Target, an ABM domain-containing protein: MSVALMWEARAEAGRGPELLDWARAQALEPPPVRRETFRAPQDRVLVITWWDAPYEAEVPELPAPPPELVSRPPHRWRFEPAD

Starting minibinder, 71 residues: SNNTTTYRARDKDTGITYIFRVPKSLSSKDIIYIMDVLSKFEDDDDGDNAAAAAAALIIIIVIVMVLKKKQ

Folding the sequences together gives this model.
Amino acid sequence: MSVALMWEARAEAGRGPELLDWARAQALEPPPVRRETFRAPQDRVLVITWWDAPYEAEVPELPAPPPELVSRPPHRWRFEPAD
Amino acid sequence: SNNTTTYRARDKDTGITYIFRVPKSLSSKDIIYIMDVLSKFEDDDDGDNAAAAAAALIIIIVIVMVLKKKQ
Repeated sequence: MSVALMWEARAEAGRGPELLDWARAQALEPPPVRRETFRAPQDRVLVITWWDAPYEAEVPELPAPPPELVSRPPHRWRFEPAD
Repeated sequence: SNNTTTYRARDKDTGITYIFRVPKSLSSKDIIYIMDVLSKFEDDDDGDNAAAAAAALIIIIVIVMVLKKKQ
């Protein structure tokens, strides 16, 4: 069973690279099967983690980012194939 | 769903679940258009629904790109 979590945050204007560095530094225990981190337009950072987990199982998440670094709370989403 | 993939996506803050039908491929032009639309919603900052929609569309784009790489 494959579960994906998406964590998306928007940095304060011009601080996207700082948020990226912060996000890359966060360890997850246990580690995910796969982890990808992206910069996106408008100072956004995306972290996607994939887990081999039962349907609806909770999995580790990134912690709250430093509040001065972000312009709003991160969006947090859990994805699974529906087909 | 010949040219789409369906995902169940749960917003972990609200608990609301959405069903997304995502094209199996997106062109660079589609991606550029979607990102431009999303930046306008974020700039308006009109509410949680607009911000959530923007985040969801970004997620879809990244998932499509990452899944294509896995092939």

The site was a β-sheet on the target. The binder's first strand and the following loop paired with its edge, from target Arg76 to Ala82, while the second helix lay on target Leu46, Ile48, Trp50 and Phe79. Acidic binder residues met target Arg10, Arg44 and Arg72. All structures and outcomes here were computed, not measured.

The first variant put I60G+V64I into the binder's second helix, where neither original residue had a stable target contact. It was predicted to bind about as well as the start, which remained the working design. The pose shifted: Ile64 met target Ala4, Ile48 and Phe79, but Ala9 left target Trp77, so gains and losses may have cancelled.

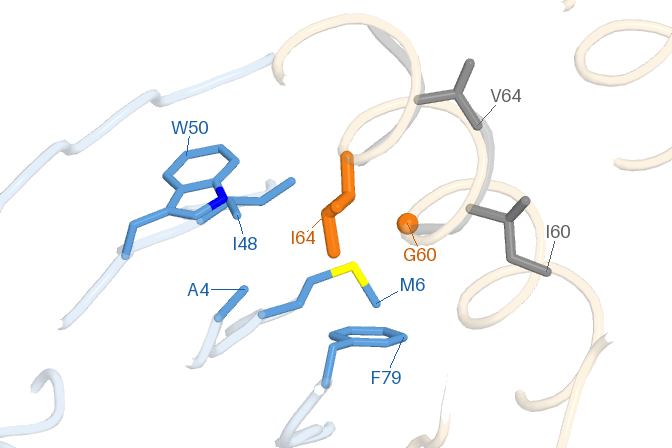
I60G+V64I near target Ala4, Ile48 and Phe79, with the old binder overlaid on the new pose, old side chains gray, new ones orange and target residues blue. Dashes in these pictures mark polar contacts in a single prediction; a bond that most other predictions lack is treated as absent in the text.

A55Q+K70H changed Ala55, which grazed target Trp77, and Lys70, which had no lasting partner. In predicted standing, it roughly matched the working design and was set aside. Gln55 only brushed target His75 and His70 stayed free, apparently adding little.

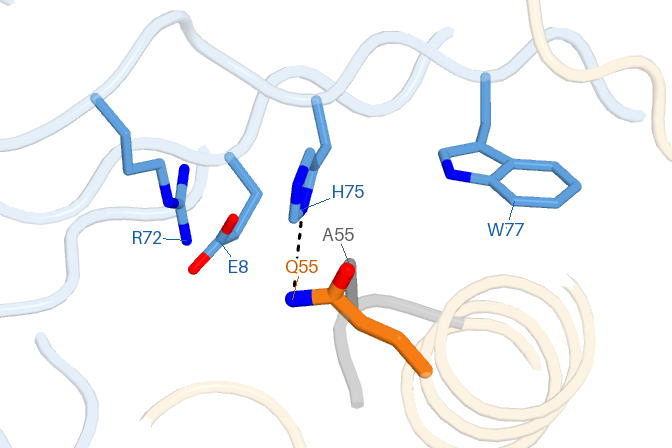
A55Q near target His75 and Trp77.

E42L+A56R+I60G replaced Glu42, salt-bridged to target Arg44 and Arg72, and the unengaged Ala56 and Ile60. With these present, the modelled hold tightened, and this became the working design. In a shifted pose, Arg56 formed a salt bridge with target Glu8 and a hydrogen bond with target His75. Leu42 made a backbone hydrogen bond to target Arg44, and binder Asp46 paired with target Arg10, Arg44 and Arg72. Better charge pairing may have helped, though no mutation was tested alone.

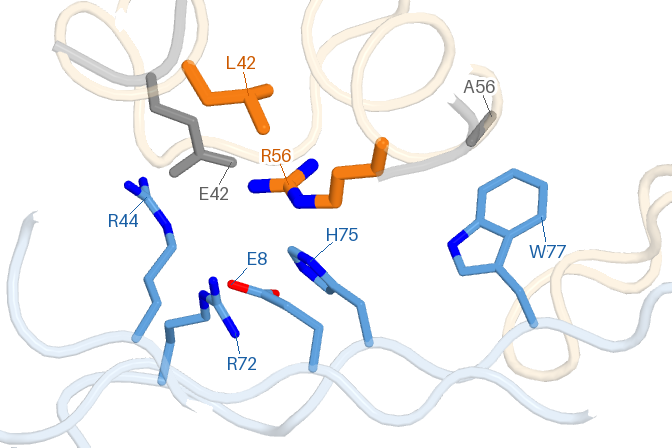
E42L+A56R near target Glu8, Arg44 and His75, with the old binder overlaid on the new pose.

K12E+I63L altered Lys12, which paired with target Glu58 and Glu61 but sat near the like-charged Arg76, and Ile63, which touched target Ile48. Once both were made, the predicted interaction strengthened, and they were kept. Glu12 retained the backbone bond to target Arg76 and gained a salt bridge to target Arg78, while Leu63 packed as before. An acid probably suited this arginine-lined edge better.

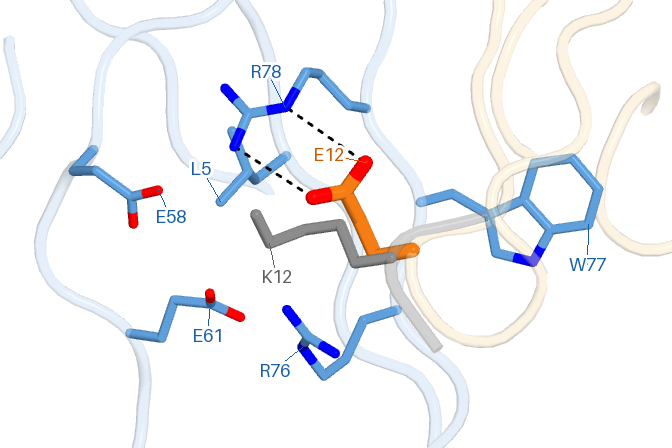
K12E among target Glu58, Glu61, Arg76 and Arg78.

D13N+R56A+I61F changed Asp13 and Arg56, salt-bridged to target Arg76 and Glu8 respectively, and Ile61, resting on target Phe79. Predicted affinity sank below the working design's. Asn13 hydrogen-bonded to target Pro74 and Arg76, but Ala56 and Phe61 found no partners. Lost ion pairs and packing were plausible causes.

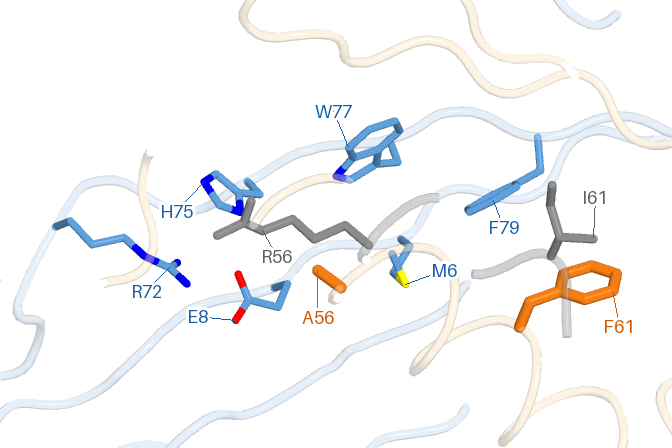
R56A+I61F near target Glu8, His75 and Phe79.

Y7Q+D11I+E12P fell along the paired edge, where Tyr7 touched target Glu80 and Pro81, Asp11 touched target Trp77, and Glu12 bonded to target Arg76 and Arg78. It rendered the binder far weaker in prediction, and no reliable pose emerged. Proline lacks an amide hydrogen and restricts the backbone, so it may have disrupted pairing, although the other mutations could share the blame.

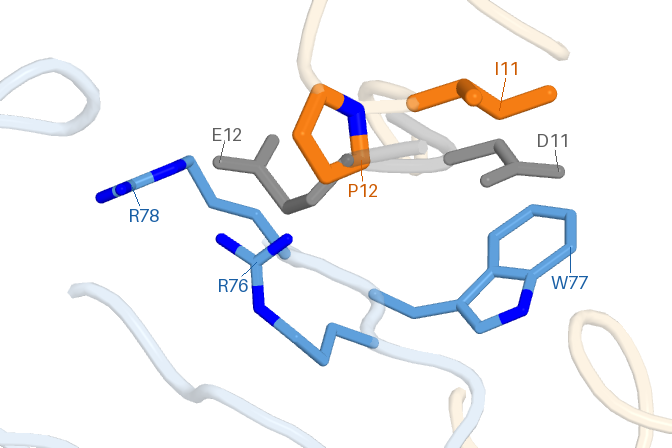
D11I+E12P overlaid on the earlier design's pose, beside target Arg76, Trp77 and Arg78.

T6V+A9V+Y18I replaced Thr6, hydrogen-bonded to target Ala82 and Asp83, along with Ala9 and Tyr18, both against target Trp77. It underperformed the working design in the predictions. Val6 kept the strand pairing but no longer hydrogen-bonded to target Asp83, Val9 packed as alanine had, and Ile18 lost contact. The missing hydroxyl and aromatic ring may both have mattered.

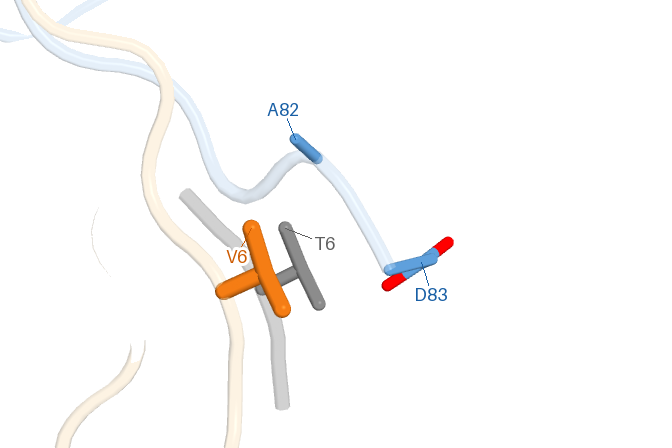
T6V beside target Ala82 and Asp83.

D13N+L42E+V64A changed residues touching target Arg76, Arg44, and Ala4 with Phe79, respectively. With this set present, the hold was expected to loosen. Glu42 regained its salt bridges but lay near target Glu8, whose bridge to binder Arg56 disappeared, and Ala64 kept only target Phe79. Repulsion and thinner packing may have outweighed the restored pairs.

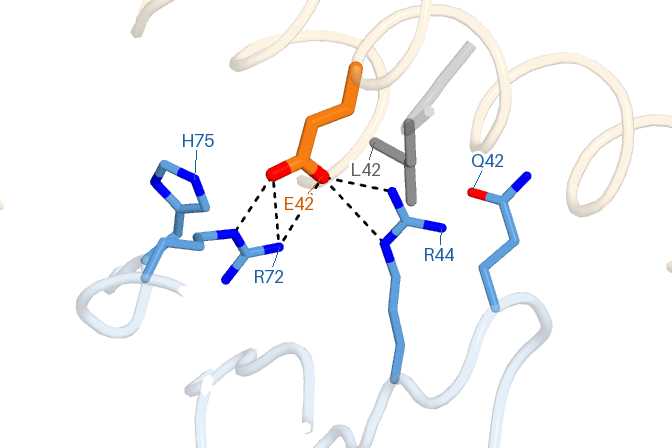
L42E near target Arg44 and Arg72.

E12R+L42H+D45E replaced Glu12, paired with target Arg78, Leu42, against target Arg44, and Asp45, paired with target Arg10 and Arg44. Once these were made, the computed interaction was severely undermined. Arg12 reached target Glu58 and Glu61 but crowded the positive charges of Arg76 and Arg78. His42 touched target Gln42 and Arg44, while Glu45 disengaged. Poorer pairing with the target's arginines was a likely reason.

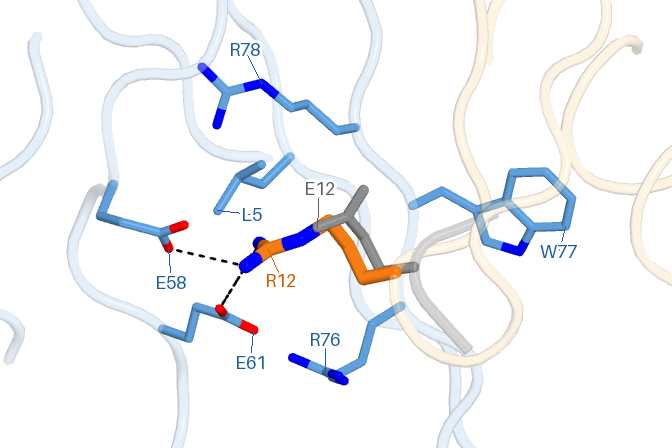
E12R among target Glu58, Glu61, Arg76 and Arg78.

L42D+R56V+G60L altered Leu42, on target Arg44, Arg56, engaged with target Glu8, His75 and Trp77, and Gly60, which skimmed target Met6 and Phe79. Expected affinity fell below the working design's. Asp42 paired with target Arg10, but neither Val56 nor Leu60 held a contact, again suggesting that Arg56 was useful in this pose.

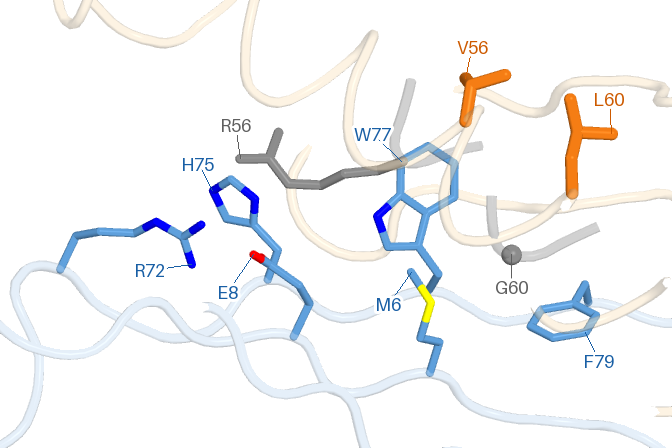
R56V+G60L near target Met6, Glu8 and His75.

D11A+L63M+V64Q changed Asp11, on target Trp77, Leu63, on target Ile48, and Val64, on target Ala4 and Phe79. It left the binder much weaker in the model. Ala11 kept its contact, whereas Met63 and Gln64 lost theirs. The helix probably sat less well on this nonpolar patch, a poor home for a glutamine amide.

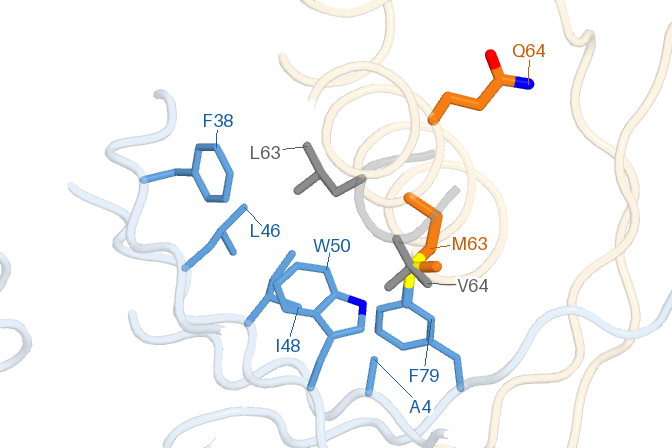
L63M+V64Q near target Ala4, Ile48 and Phe79.

R8A+K68V replaced Arg8, which salt-bridged target Glu80 and leaned on target Tyr55 and Ala82, and Lys68, which grazed target Arg34 and Pro81. Its predicted standing was below the working design's. Ala8 kept only the backbone bond to target Glu80, and Val68's new contact with target Trp50 apparently could not compensate.

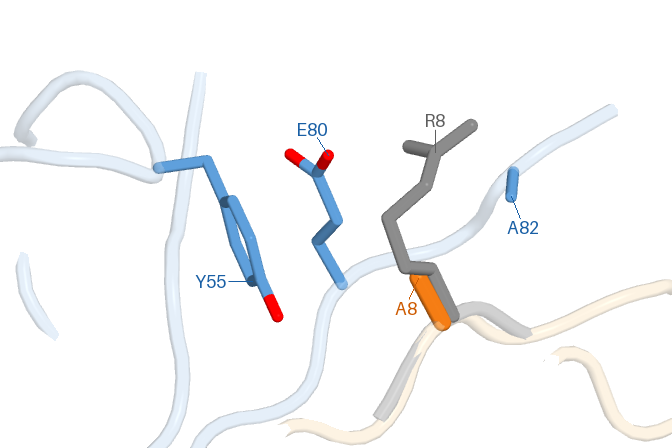
R8A beside target Tyr55, Glu80 and Ala82.

D43E+I59E+V64I altered Asp43, hydrogen-bonded to target Arg10 and Gln42, Ile59, just reaching target Leu46, and Val64, on target Ala4 and Phe79. With these present, the predicted hold tightened, giving a new working design. The pose shifted: Glu43 reached target Arg72 and His75, Glu59 and Ile64 lacked stable contacts, and the first strand gained packing along target Phe79 to Pro81. The benefit may have come from this reseating as a whole.

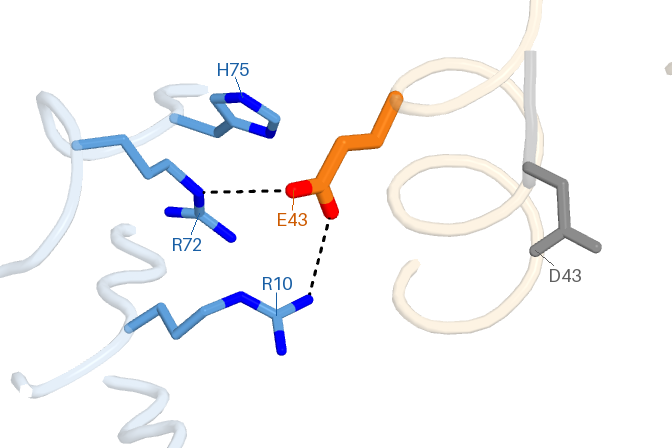
D43E near target Arg10, Arg72 and His75, with the old binder overlaid on the new pose.

D13N+K29F changed Asp13, still salt-bridged to target Arg76, and the unengaged Lys29 in the first helix. Once both were made, the modelled interaction strengthened, and they were carried forward. Asn13 hydrogen-bonded to target Arg76 and the Pro74 backbone, while Phe29 settled against target Phe38. Since D13N had also appeared in two losing variants, the aromatic contact was the likelier contributor, though it was never isolated.

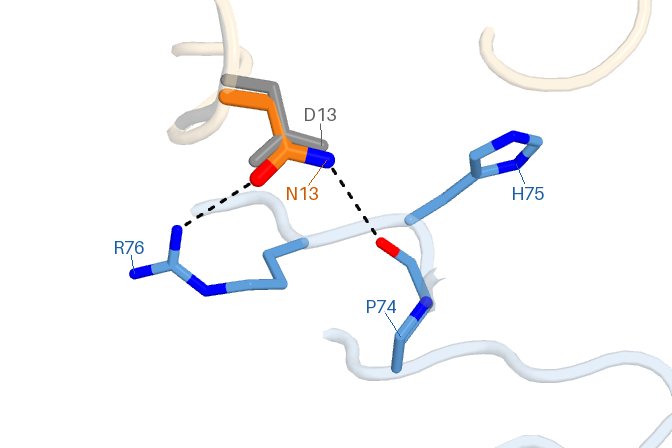
D13N beside target Pro74, His75 and Arg76.

G47D+A51E placed acids in a loop and the second helix, at positions without steady target partners. Predicted affinity dropped far below the working design's. Neither new residue engaged the target, and the contacts did not explain the drop.

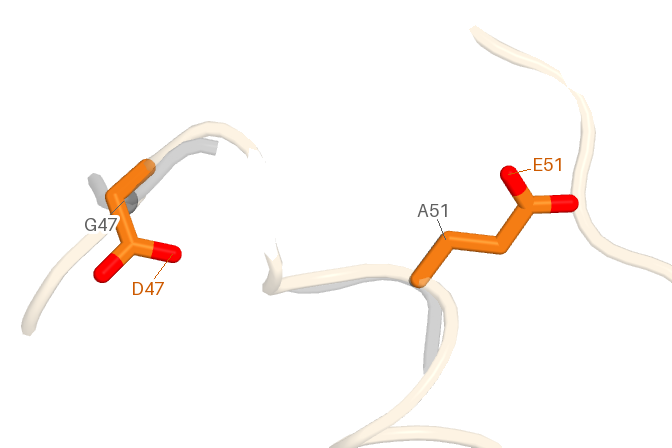
G47D+A51E, with no target residue close enough to draw.

D11N+V37K+L67V replaced Asp11, against target Trp77, and the unengaged Val37 and Leu67. It was predicted to make the binder weaker. Asn11 kept the contact, and Lys37 and Val67 made none, leaving the cause unclear.

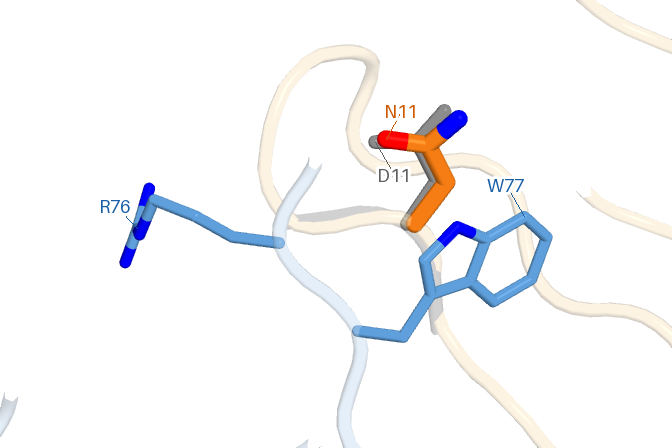
D11N beside target Arg76 and Trp77.

N13W+F29E changed Asn13, bonded to target Pro74 and Arg76, and Phe29, on target Phe38. In prediction it fell far short of the working design. Trp13 lay on target His75 without the former hydrogen bonds, and Glu29 made no lasting contact. Both losses may have counted, since a carboxylate is a poor partner for a phenyl ring.

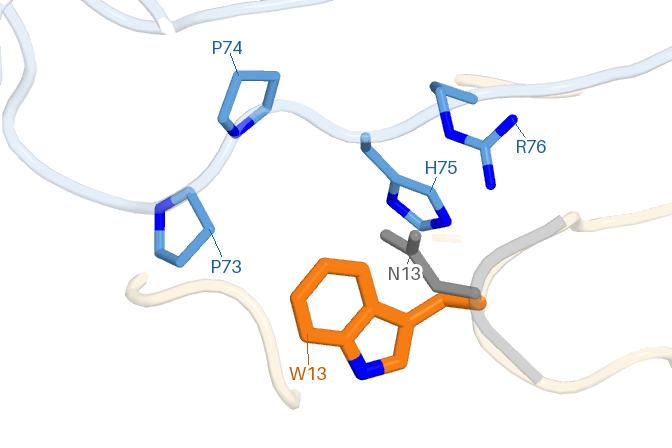
N13W near target Pro74, His75 and Arg76.

The best design overall was the one completed by D13N+K29F. It carried K12E+D13N+K29F+E42L+D43E+A56R+I59E+I60G+I63L+V64I, had a confidently modelled interface, and was predicted to bind far better than the start.

Final sequence: SNNTTTYRARDENTGITYIFRVPKSLSSFDIIYIMDVLSKFLEDDDGDNAAAAAARLIEGIVLIMVLKKKQ

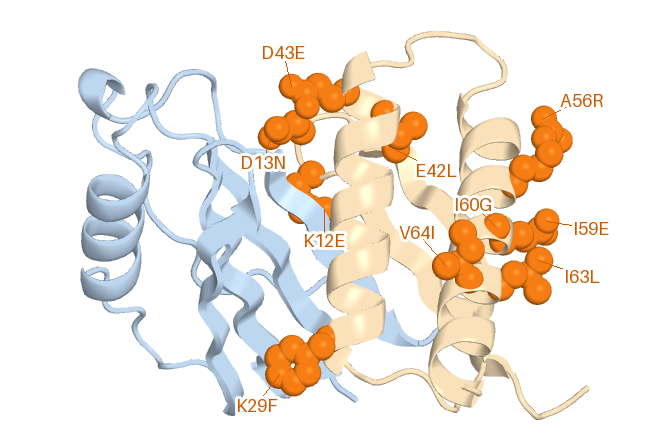
The final complex, with the target pale blue, the binder pale orange and side chains differing from the start as orange spheres.

The predictions favored a binder whose backbone, at positions 6, 8, 10 and 12, paired with target Ala82, Glu80, Arg78 and Arg76. Along that edge, the preferred side chains were threonine at 6, arginine at 8 for target Glu80, an acid at 12 for target Arg78, and a small hydrogen-bonding residue at 13. Binder Tyr7 and Tyr18 supplied aromatic packing.

They also favored nonpolar cover for the sheet's face. In the final pose the first helix provided it in place of the second: Phe29 on target Phe38, Ile31 on target Phe79, Ile32 on target Ile48 and Trp50, and Met35, Leu38 and Leu42 around target Trp77. Binder positions 56, 63 and 64 had seemed useful earlier but ended without stable contacts.

Because mutations always came in groups, the things to avoid remained inferences: proline or positive charge at 12, a truncated side chain at 8, bulk at 13, and acids at 29, 47 or 51.